# Designing a minibinder for a phasin family protein

Our target is a phasin family protein from a candidate division TA06 bacterium.

Target sequence: MAALTEAQKRSFNRQMEEVLADNKESLKKQGLDVTPKLKLLKEKNISAEKAEEAQLKAMAEVKAKTAASVKMTTEAYALASAQVDAIVGTLGKDNNLSQKLKKMRESMSKVASRGVKKAKTQ

Starting binder sequence: SDEEMEAVVEMMRQQFREALQENYETIKKIVEANPELADKLFEEMKEIIREAASKNFPHLDPEELFERANEAMDEEIEDFLEEIRQ

Computed backbone of the complex, before any changes:
């Protein structure tokens, strides 16, 4: 493993907090007073936990916004597309309105493809 | 039809791209601070879009729809990640 994940780092940091707390007096007898570093580590671990909670909340918000937008736009597109089919079926494929609507639907796909190409030129 | 399949796949690509851009700063921060969580987010966003399309276009073959849509959305992830690095 060339790099630690965020979960692995948090696990190590919490284990070290416990180890320092459990051995604080023993280490002090040997000439190493970890009290100030233990306090700092506790504060940093609290801050890291709050940052992770904020990330999970932000992720949930992105998912909720995506689901709401996608549901509405997908349902609307499916409805509109079905009306194109109904109109073509009623008026016939050679009717001027039928041809216009089929071209409208086809051109929407081509516009999306052009958007991808535009991004590459930047 | 092949034309309808292509149109739905492109709709799904556009929905994904728009979701990435609407949430650009939030997702960028997650990618930078917690890449594993960002990967999970991308997978869950793809799932949301696949489920909506499958529900509304039940006559399209779901295996083909998902395969093509996943490829399209993965391209958008690559473009998004490249944009963040600039």

Every structure and every effect on binding described here is a computational prediction, and none has been measured.

## The binder's first two helices

Due to the binder edits Gln15Trp/Ala33Glu/Glu44Trp, the predicted interaction is severely undermined. Gln15 hydrogen-bonds to the target's Thr73 and Thr74, whereas tryptophan only lies against them and Val70. Trp44 touches the target's Met59 and Lys63 but gives up the salt bridge to that lysine. Glu33 adds a hydrogen bond to target Gln55, apparently too little to offset trading polar partners for bulky rings. The starting design remains our baseline.

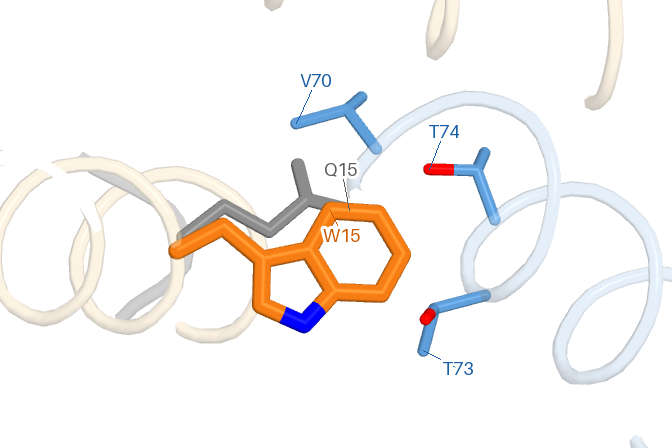
Gln15Trp beside the target's Val70, Thr73 and Thr74, with the old side chain gray, the new one orange and target residues blue. In every panel, a dashed line is a polar contact in that particular model; only those that persist from model to model count as bonds in the text.

For the Glu36Phe/Ile48Met/Phe57Arg variant, we'd expect binding to be far weaker than the baseline's. In the baseline, Glu36 touches the target's Thr5, Ile48 sits against its Lys63, Thr66 and Ala67, and Phe57 covers its Tyr77 and Ala78. Swapping that ring for a charge could be costly, but the candidate has no reliable placement, so we cannot tell which contact fails.

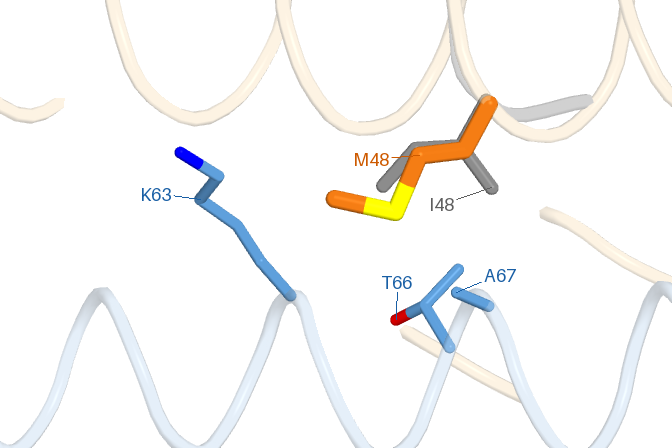
Ile48Met, laid onto the earlier design's pose, with target Lys63, Thr66 and Ala67.

Summary for Arg13Glu/Gln15Lys/Glu36Thr/Glu44Met: a large predicted setback. Again, no trustworthy complex emerges. Arg13 has no stable partner to lose, but Gln15 and Glu44 do. Lysine cannot accept a hydrogen bond as glutamine can, and methionine cannot pair with the charge on target Lys63, so either edit might contribute.

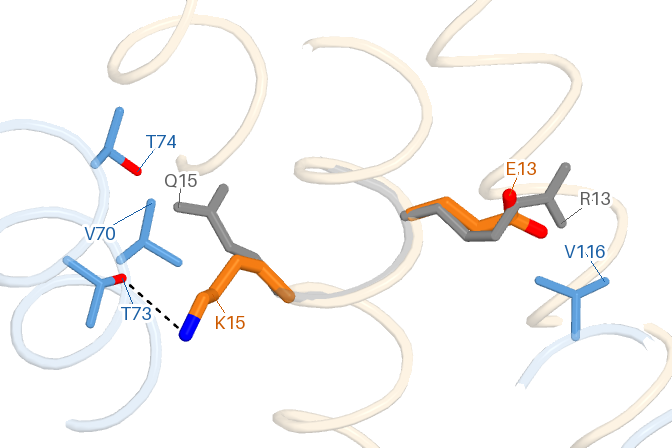
Gln15Lys and Arg13Glu with target Val70, Thr73, Thr74 and Val116.

Due to Glu10Gln/Asn23Ile/Ala52Ser/Asn56Ser, the modelled interaction is badly weakened. Asn23 normally touches the target's Val62 and hydrogen-bonds to its Lys65, a bond that an isoleucine side chain cannot make. Ala52 and Asn56 both rest on target Thr74, so that patch changes too. The candidate's position is too uncertain to separate these effects.

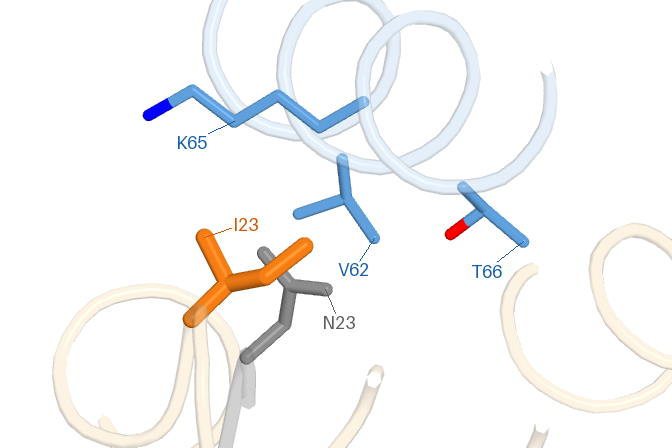
Asn23Ile with target Val62, Lys65 and Thr66.

For the Glu22Tyr/Ile48Tyr/Ala52Ser/Phe57Arg variant, we'd expect much weaker binding than the baseline's. Glu22 only grazes target Lys65, but the other edits replace nonpolar side chains along the target's Lys63 to Ala78 stretch with more polar ones. That plausibly spoils the fit, although there is no dependable structure in which to check.

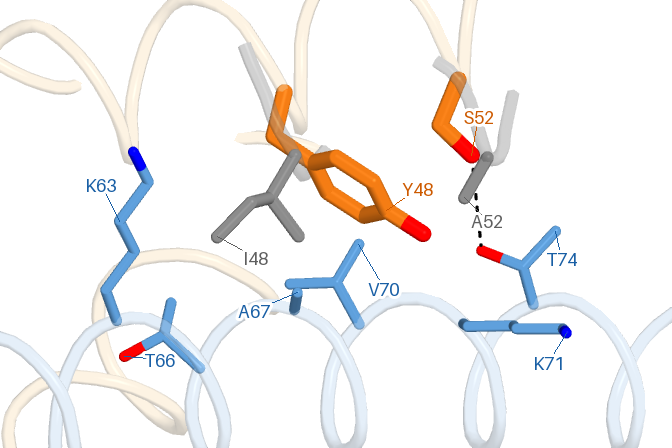
Ile48Tyr and Ala52Ser with target Lys63, Thr66, Ala67, Val70, Lys71 and Thr74.

Summary for Arg17Phe/Glu22Pro/Ala52Arg: a major setback in predicted binding. Where Ala52 touches just Thr74 on the target, arginine also reaches Val70 and Lys71 and forms a salt bridge with Glu75. Phe17 finds target Lys117. But proline lacks the backbone hydrogen that a helix needs, and nearby Thr26 loses target Val62. A distorted first helix may outweigh the added contacts.

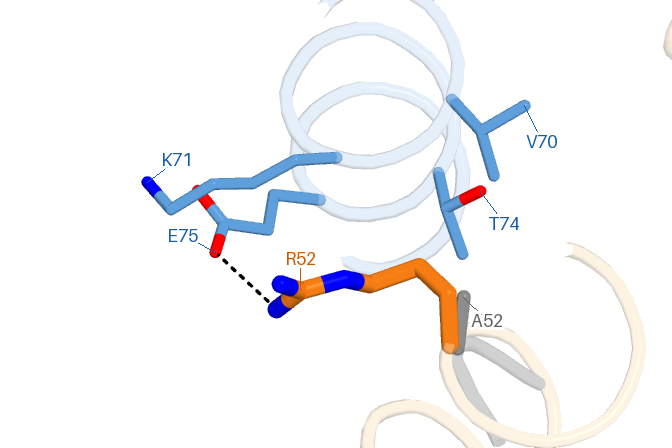
Ala52Arg with target Val70, Lys71, Thr74 and Glu75.

## Around the target's Met59 and Lys63

Due to Asn34Gln/Leu37Ser/Glu44Asp/Asn56Tyr, contacts shift, but the predicted interaction is essentially undisturbed. Gln34 drops the hydrogen bond to target Gln55, and Ser37 supplies one while giving up leucine's contact with target Leu56. The shorter Asp44 still pairs with target Lys63, and Tyr56 extends to target Ala78. Gains and losses may cancel, and we keep the baseline.

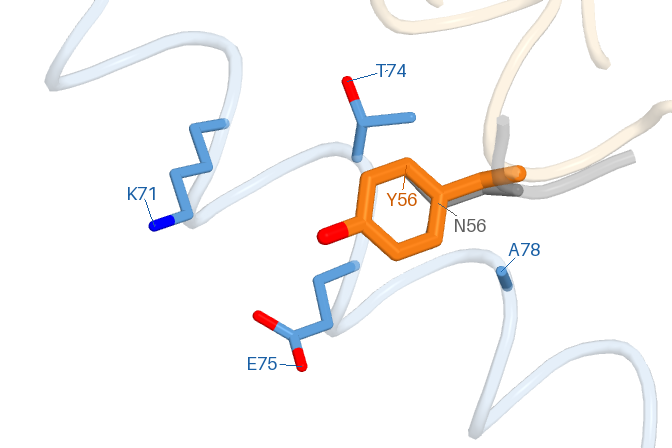
Asn56Tyr with target Lys71, Thr74, Glu75 and Ala78.

For the Met11Gln/Ile30Thr/Ile48Arg variant, we'd expect binding to fall far below the baseline's. Each edit makes a hydrophobic side chain polar. Gln11 keeps the target's Tyr77 but loses Thr74, and Thr30 only brushes its Met59. Arg48 retains target Ala67 while leaving Thr66 and Lys63, whose charge it shares. Other contacts along the binder's first helix disappear too, suggesting a general loosening.

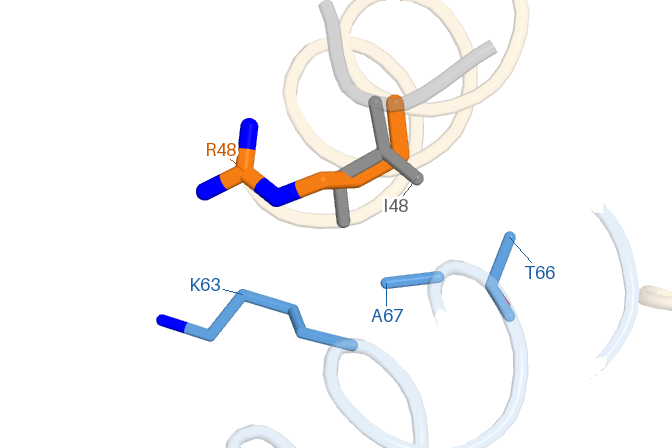
Ile48Arg with target Lys63, Thr66 and Ala67.

Summary for Glu10Lys/Leu41Phe/Ile49Val: a neutral change in predicted binding. Phe41 meets the same target residues as leucine, Met59, Val62 and Lys63, so there seems to be room for a ring. Lys10 settles against target Ser109, and the binder's Met45 gains contacts. On the other hand, the smaller Val49 hardly reaches target Val70, and Asn34 loses its hydrogen bond. The baseline stays.

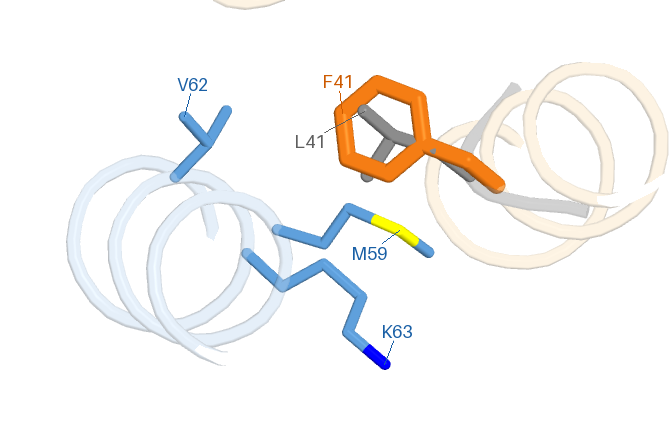
Leu41Phe with target Met59, Val62 and Lys63.

Due to Ala7Leu/Leu41Ile/Phe57Tyr/Glu76Arg, the computed interaction is undermined. Ile41 keeps leucine's partners, Leu7 touches target Ser109, and position 76 stays out of contact. The losses appear toward the ends of the binding face. Tyr57 only skims the target's Tyr77 and leaves Ala78, perhaps because its hydroxyl fits poorly. Met11 loses target Thr74, and Asn34 loses target Glu6 and Gln55.

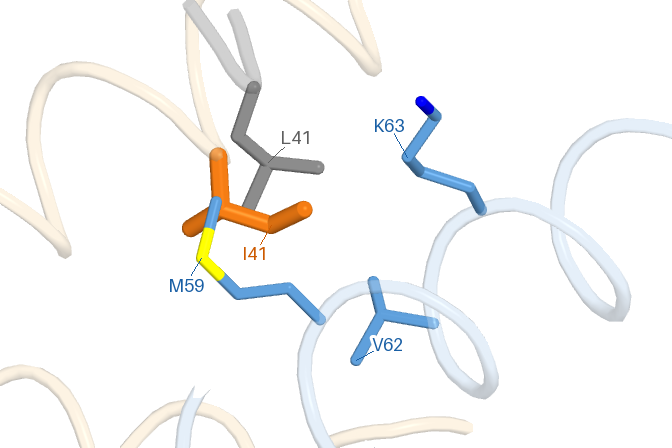
Leu41Ile with target Met59, Val62 and Lys63.

## The binder's first and third helices

For the Glu6Met/Ala7Gly/Glu44Asp/Glu75Gln variant, we'd expect binding to be stronger than the baseline's. The binder's Glu6 has no stable partner, but methionine there reaches target Ser109. Glu10 now lies against the target's Met108 and Val111, possibly because the tiny Gly7 allows a closer approach. Asp44 preserves the salt bridge, and Gln75 makes no lasting contact. We cannot credit any single edit, and all four go into the new baseline.

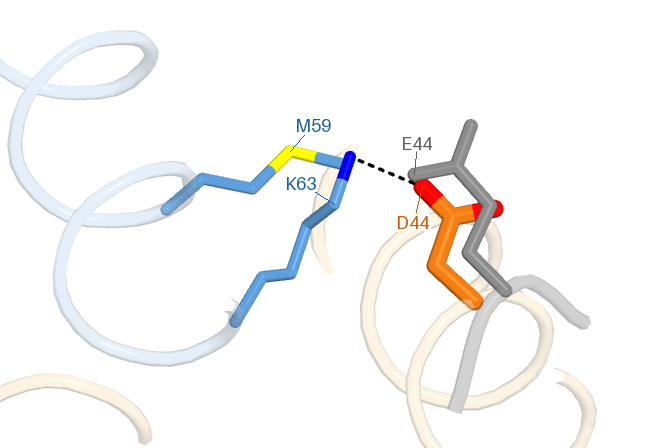
Glu44Asp with target Met59 and Lys63.

Summary for Met6Gln/Gln15Leu/Glu22Asp: little predicted change. Gln6 touches target Ser109 just as methionine does, and Asp22 stays marginal. Leu15 rests on the target's Val70 and Thr73 without glutamine's hydrogen bonds, while Glu3 gains a salt bridge to target Arg105. Those hydrogen bonds therefore seem dispensable in this combination, perhaps because leucine is similar in size and suits the nonpolar valine. We keep the baseline.

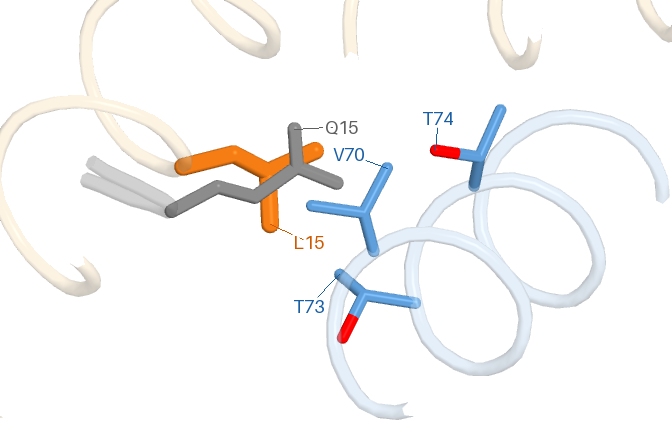
Gln15Leu with target Val70, Thr73 and Thr74.

Due to Glu3Asp/Ala19Ser/Leu41Met, details change while the predicted interaction holds steady. Ser19 stays against target Thr66 and adds a hydrogen bond. Asp3 still touches target Glu106, without the close approach of like charges. Met41 keeps the target's Met59 and Val62 but loses Lys63. These modest exchanges bring no net benefit, and none is carried forward.

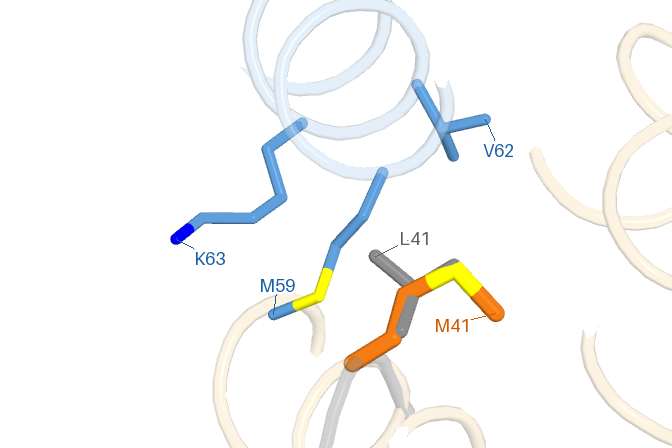
Leu41Met with target Met59, Val62 and Lys63.

For the Asp39Ala/Glu71Leu/Ala72Leu variant, we'd expect tighter binding than the baseline's. None of the original residues holds a stable contact, and neither does Ala39. In the third helix, however, Leu71 reaches the target's Ala119 and Lys120, and Leu72 covers its Ala112, Gly115 and Val116. Alanine and glycine leave open space on a helix, which leucine is well suited to fill. Met6 also gains target Val116, and Val9 gains target Ala112. This wider hydrophobic patch probably explains the result, and all three edits enter the baseline.

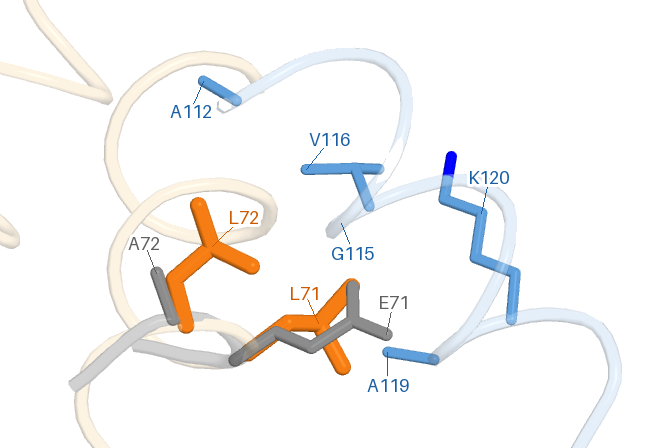
Glu71Leu and Ala72Leu with target Ala112, Gly115, Val116, Ala119 and Lys120.

Summary for Met6His/Arg13Gln/Leu41Phe/Leu71Tyr: a predicted setback. By now Met6 spans the target's Ser109, Ala112, Ser113 and Val116, whereas histidine keeps only Ser109. Tyr71 loses its hold on the target altogether, and Gln13 touching target Val116 apparently does not compensate. Phe41 retains leucine's partners and was tolerated earlier, so suspicion falls mainly on the rings at positions 6 and 71.

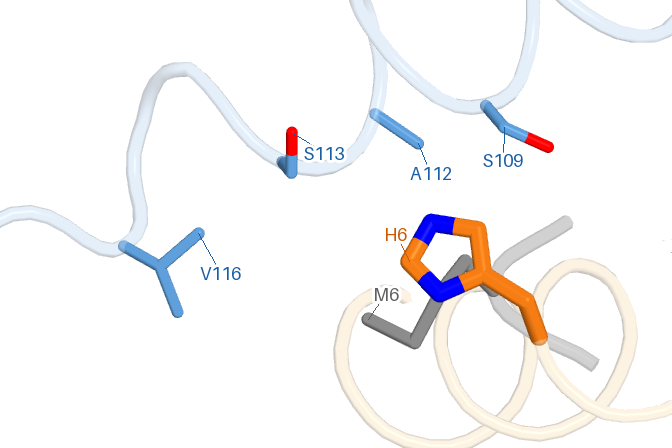
Met6His with target Ser109, Ala112, Ser113 and Val116.

Due to Asp2Glu/Glu22Asp/Arg68Asn, the modelled interaction is scarcely disturbed. Glu2 just brushes target Ser109, and Asp22 remains at the fringe of target Lys65. Asn68 touches target Val116 as arginine does, which suggests that this contact needs neither the charge nor the full length. The baseline stands.

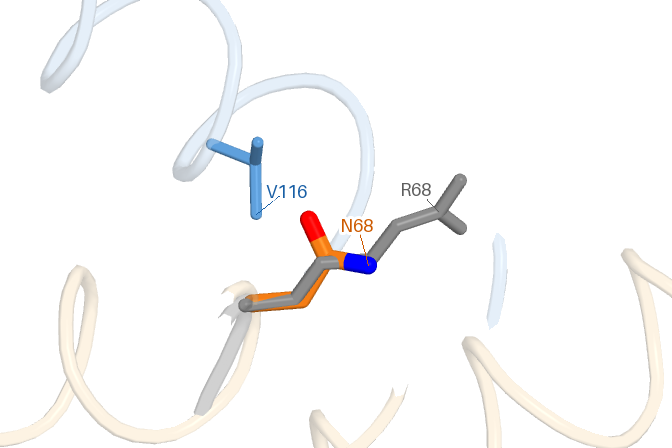
Arg68Asn with target Val116.

## The binder's amino-terminal end

For the Glu3Arg/Met11Gln/Glu36Tyr variant, we'd expect binding to be weaker than the baseline's. Arg3 turns a like-charge encounter with target Glu106 into a salt bridge and makes a backbone hydrogen bond with target Ser109. Gln11 stays on the target's Tyr77 and bonds to its Thr73 backbone, but again loses Thr74. Tyr36 leaves target Thr5. Polar groups pay a price for shedding water, so the new bonds may be worth less than the lost packing.

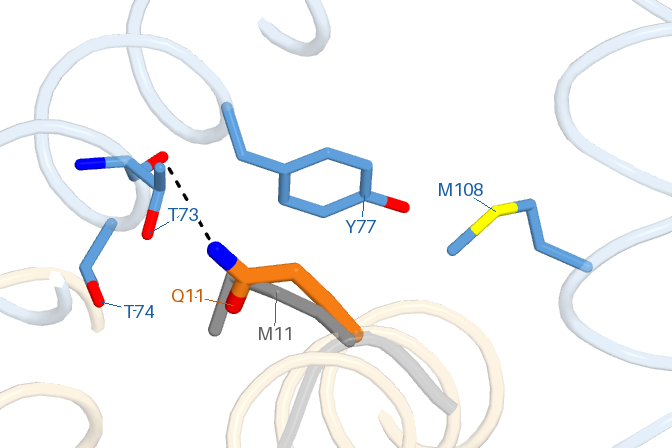
Met11Gln with target Thr73, Thr74, Tyr77 and Met108.

Summary for Met6Ala/Val8Ala/Ile49Val: a setback for predicted binding. All three side chains shrink. Ala6 no longer reaches the target's Ser109 to Val116 patch, Ala8 loses a faint contact with its Tyr77, and Val49 recedes from its Val70. Val9 and Glu10 shed contacts as well. Since Ile49Val appeared in a neutral candidate, losing methionine's reach is the likelier cause.

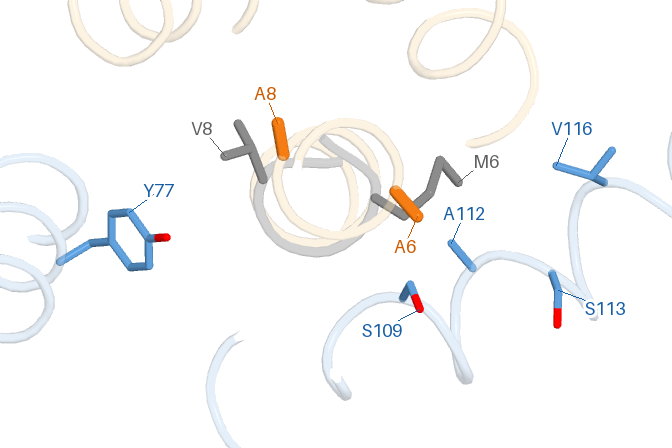
Met6Ala and Val8Ala with target Tyr77, Ser109, Ala112, Ser113 and Val116.

Due to Glu3Asn/Met6Thr/Glu36Asn/Met45Tyr, the predicted interaction is sharply undermined. Asn3 and Thr6 have no stable partners, Asn36 hardly meets target Thr5, and Val9 and Glu10 pull away from the target's Met108, Val111 and Ala112. Tyr45 trades target Val62 for Lys63 and a hydrogen bond to Thr66. The start of the first helix seems to lose its grip, and the bulkier residue at 45 may add strain.

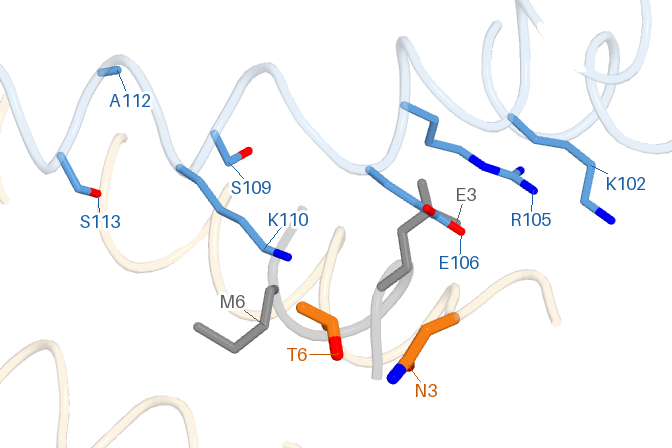
Met6Thr and Glu3Asn with target Lys102, Arg105, Glu106, Ser109, Lys110, Ala112 and Ser113.

## The whole interface

The best design overall carries Glu6Met/Ala7Gly/Asp39Ala/Glu44Asp/Glu71Leu/Ala72Leu/Glu75Gln. It is predicted to bind better than the starting design, and its interface is modelled with confidence.

Final binder sequence: SDEEMMGVVEMMRQQFREALQENYETIKKIVEANPELAAKLFEDMKEIIREAASKNFPHLDPEELFERANLLMDQEIEDFLEEIRQ

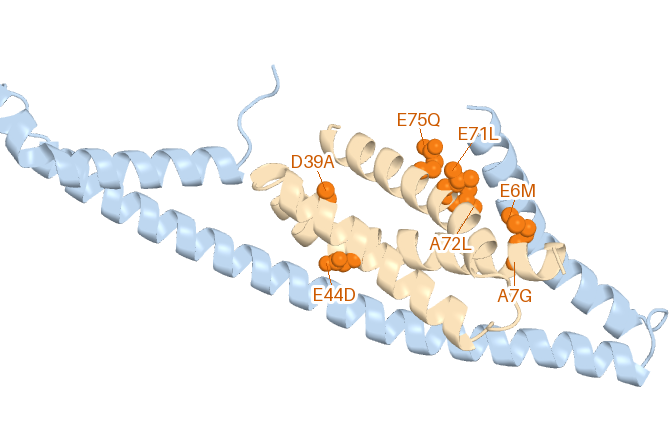
The final complex, with the target pale blue, the binder pale orange and side chains that differ from the start as orange spheres.

So what does this target want? The predictions favor a binder that covers two helical surfaces with mostly hydrophobic side chains. Because every candidate combines edits, the preference at any single position remains an inference.

Along the target's Gln55 to Ala78 stretch, they favor keeping the binder's Met11, Ile30, Ile48 and Phe57 nonpolar and Ala52 small. Position 41 accepts leucine, phenylalanine or methionine. Position 44 suits either acidic residue, paired with target Lys63, and position 15 takes glutamine or leucine. Asn23 keeps its hydrogen bond to target Lys65, and every candidate that replaces Glu36 fares worse, though never through that edit alone.

Along the target's Met108 to Lys120 stretch, they favor leucines at binder positions 71 and 72 and a long, flexible side chain at 6. Methionine serves there, and glutamine is tolerated in a candidate that predates the leucines.

The predictions argue against short or ring-shaped residues at binder position 6, tyrosine at 71, tryptophan or lysine at 15, and proline within the first helix. They also discourage giving up hydrophobic packing for an extra hydrogen bond or salt bridge.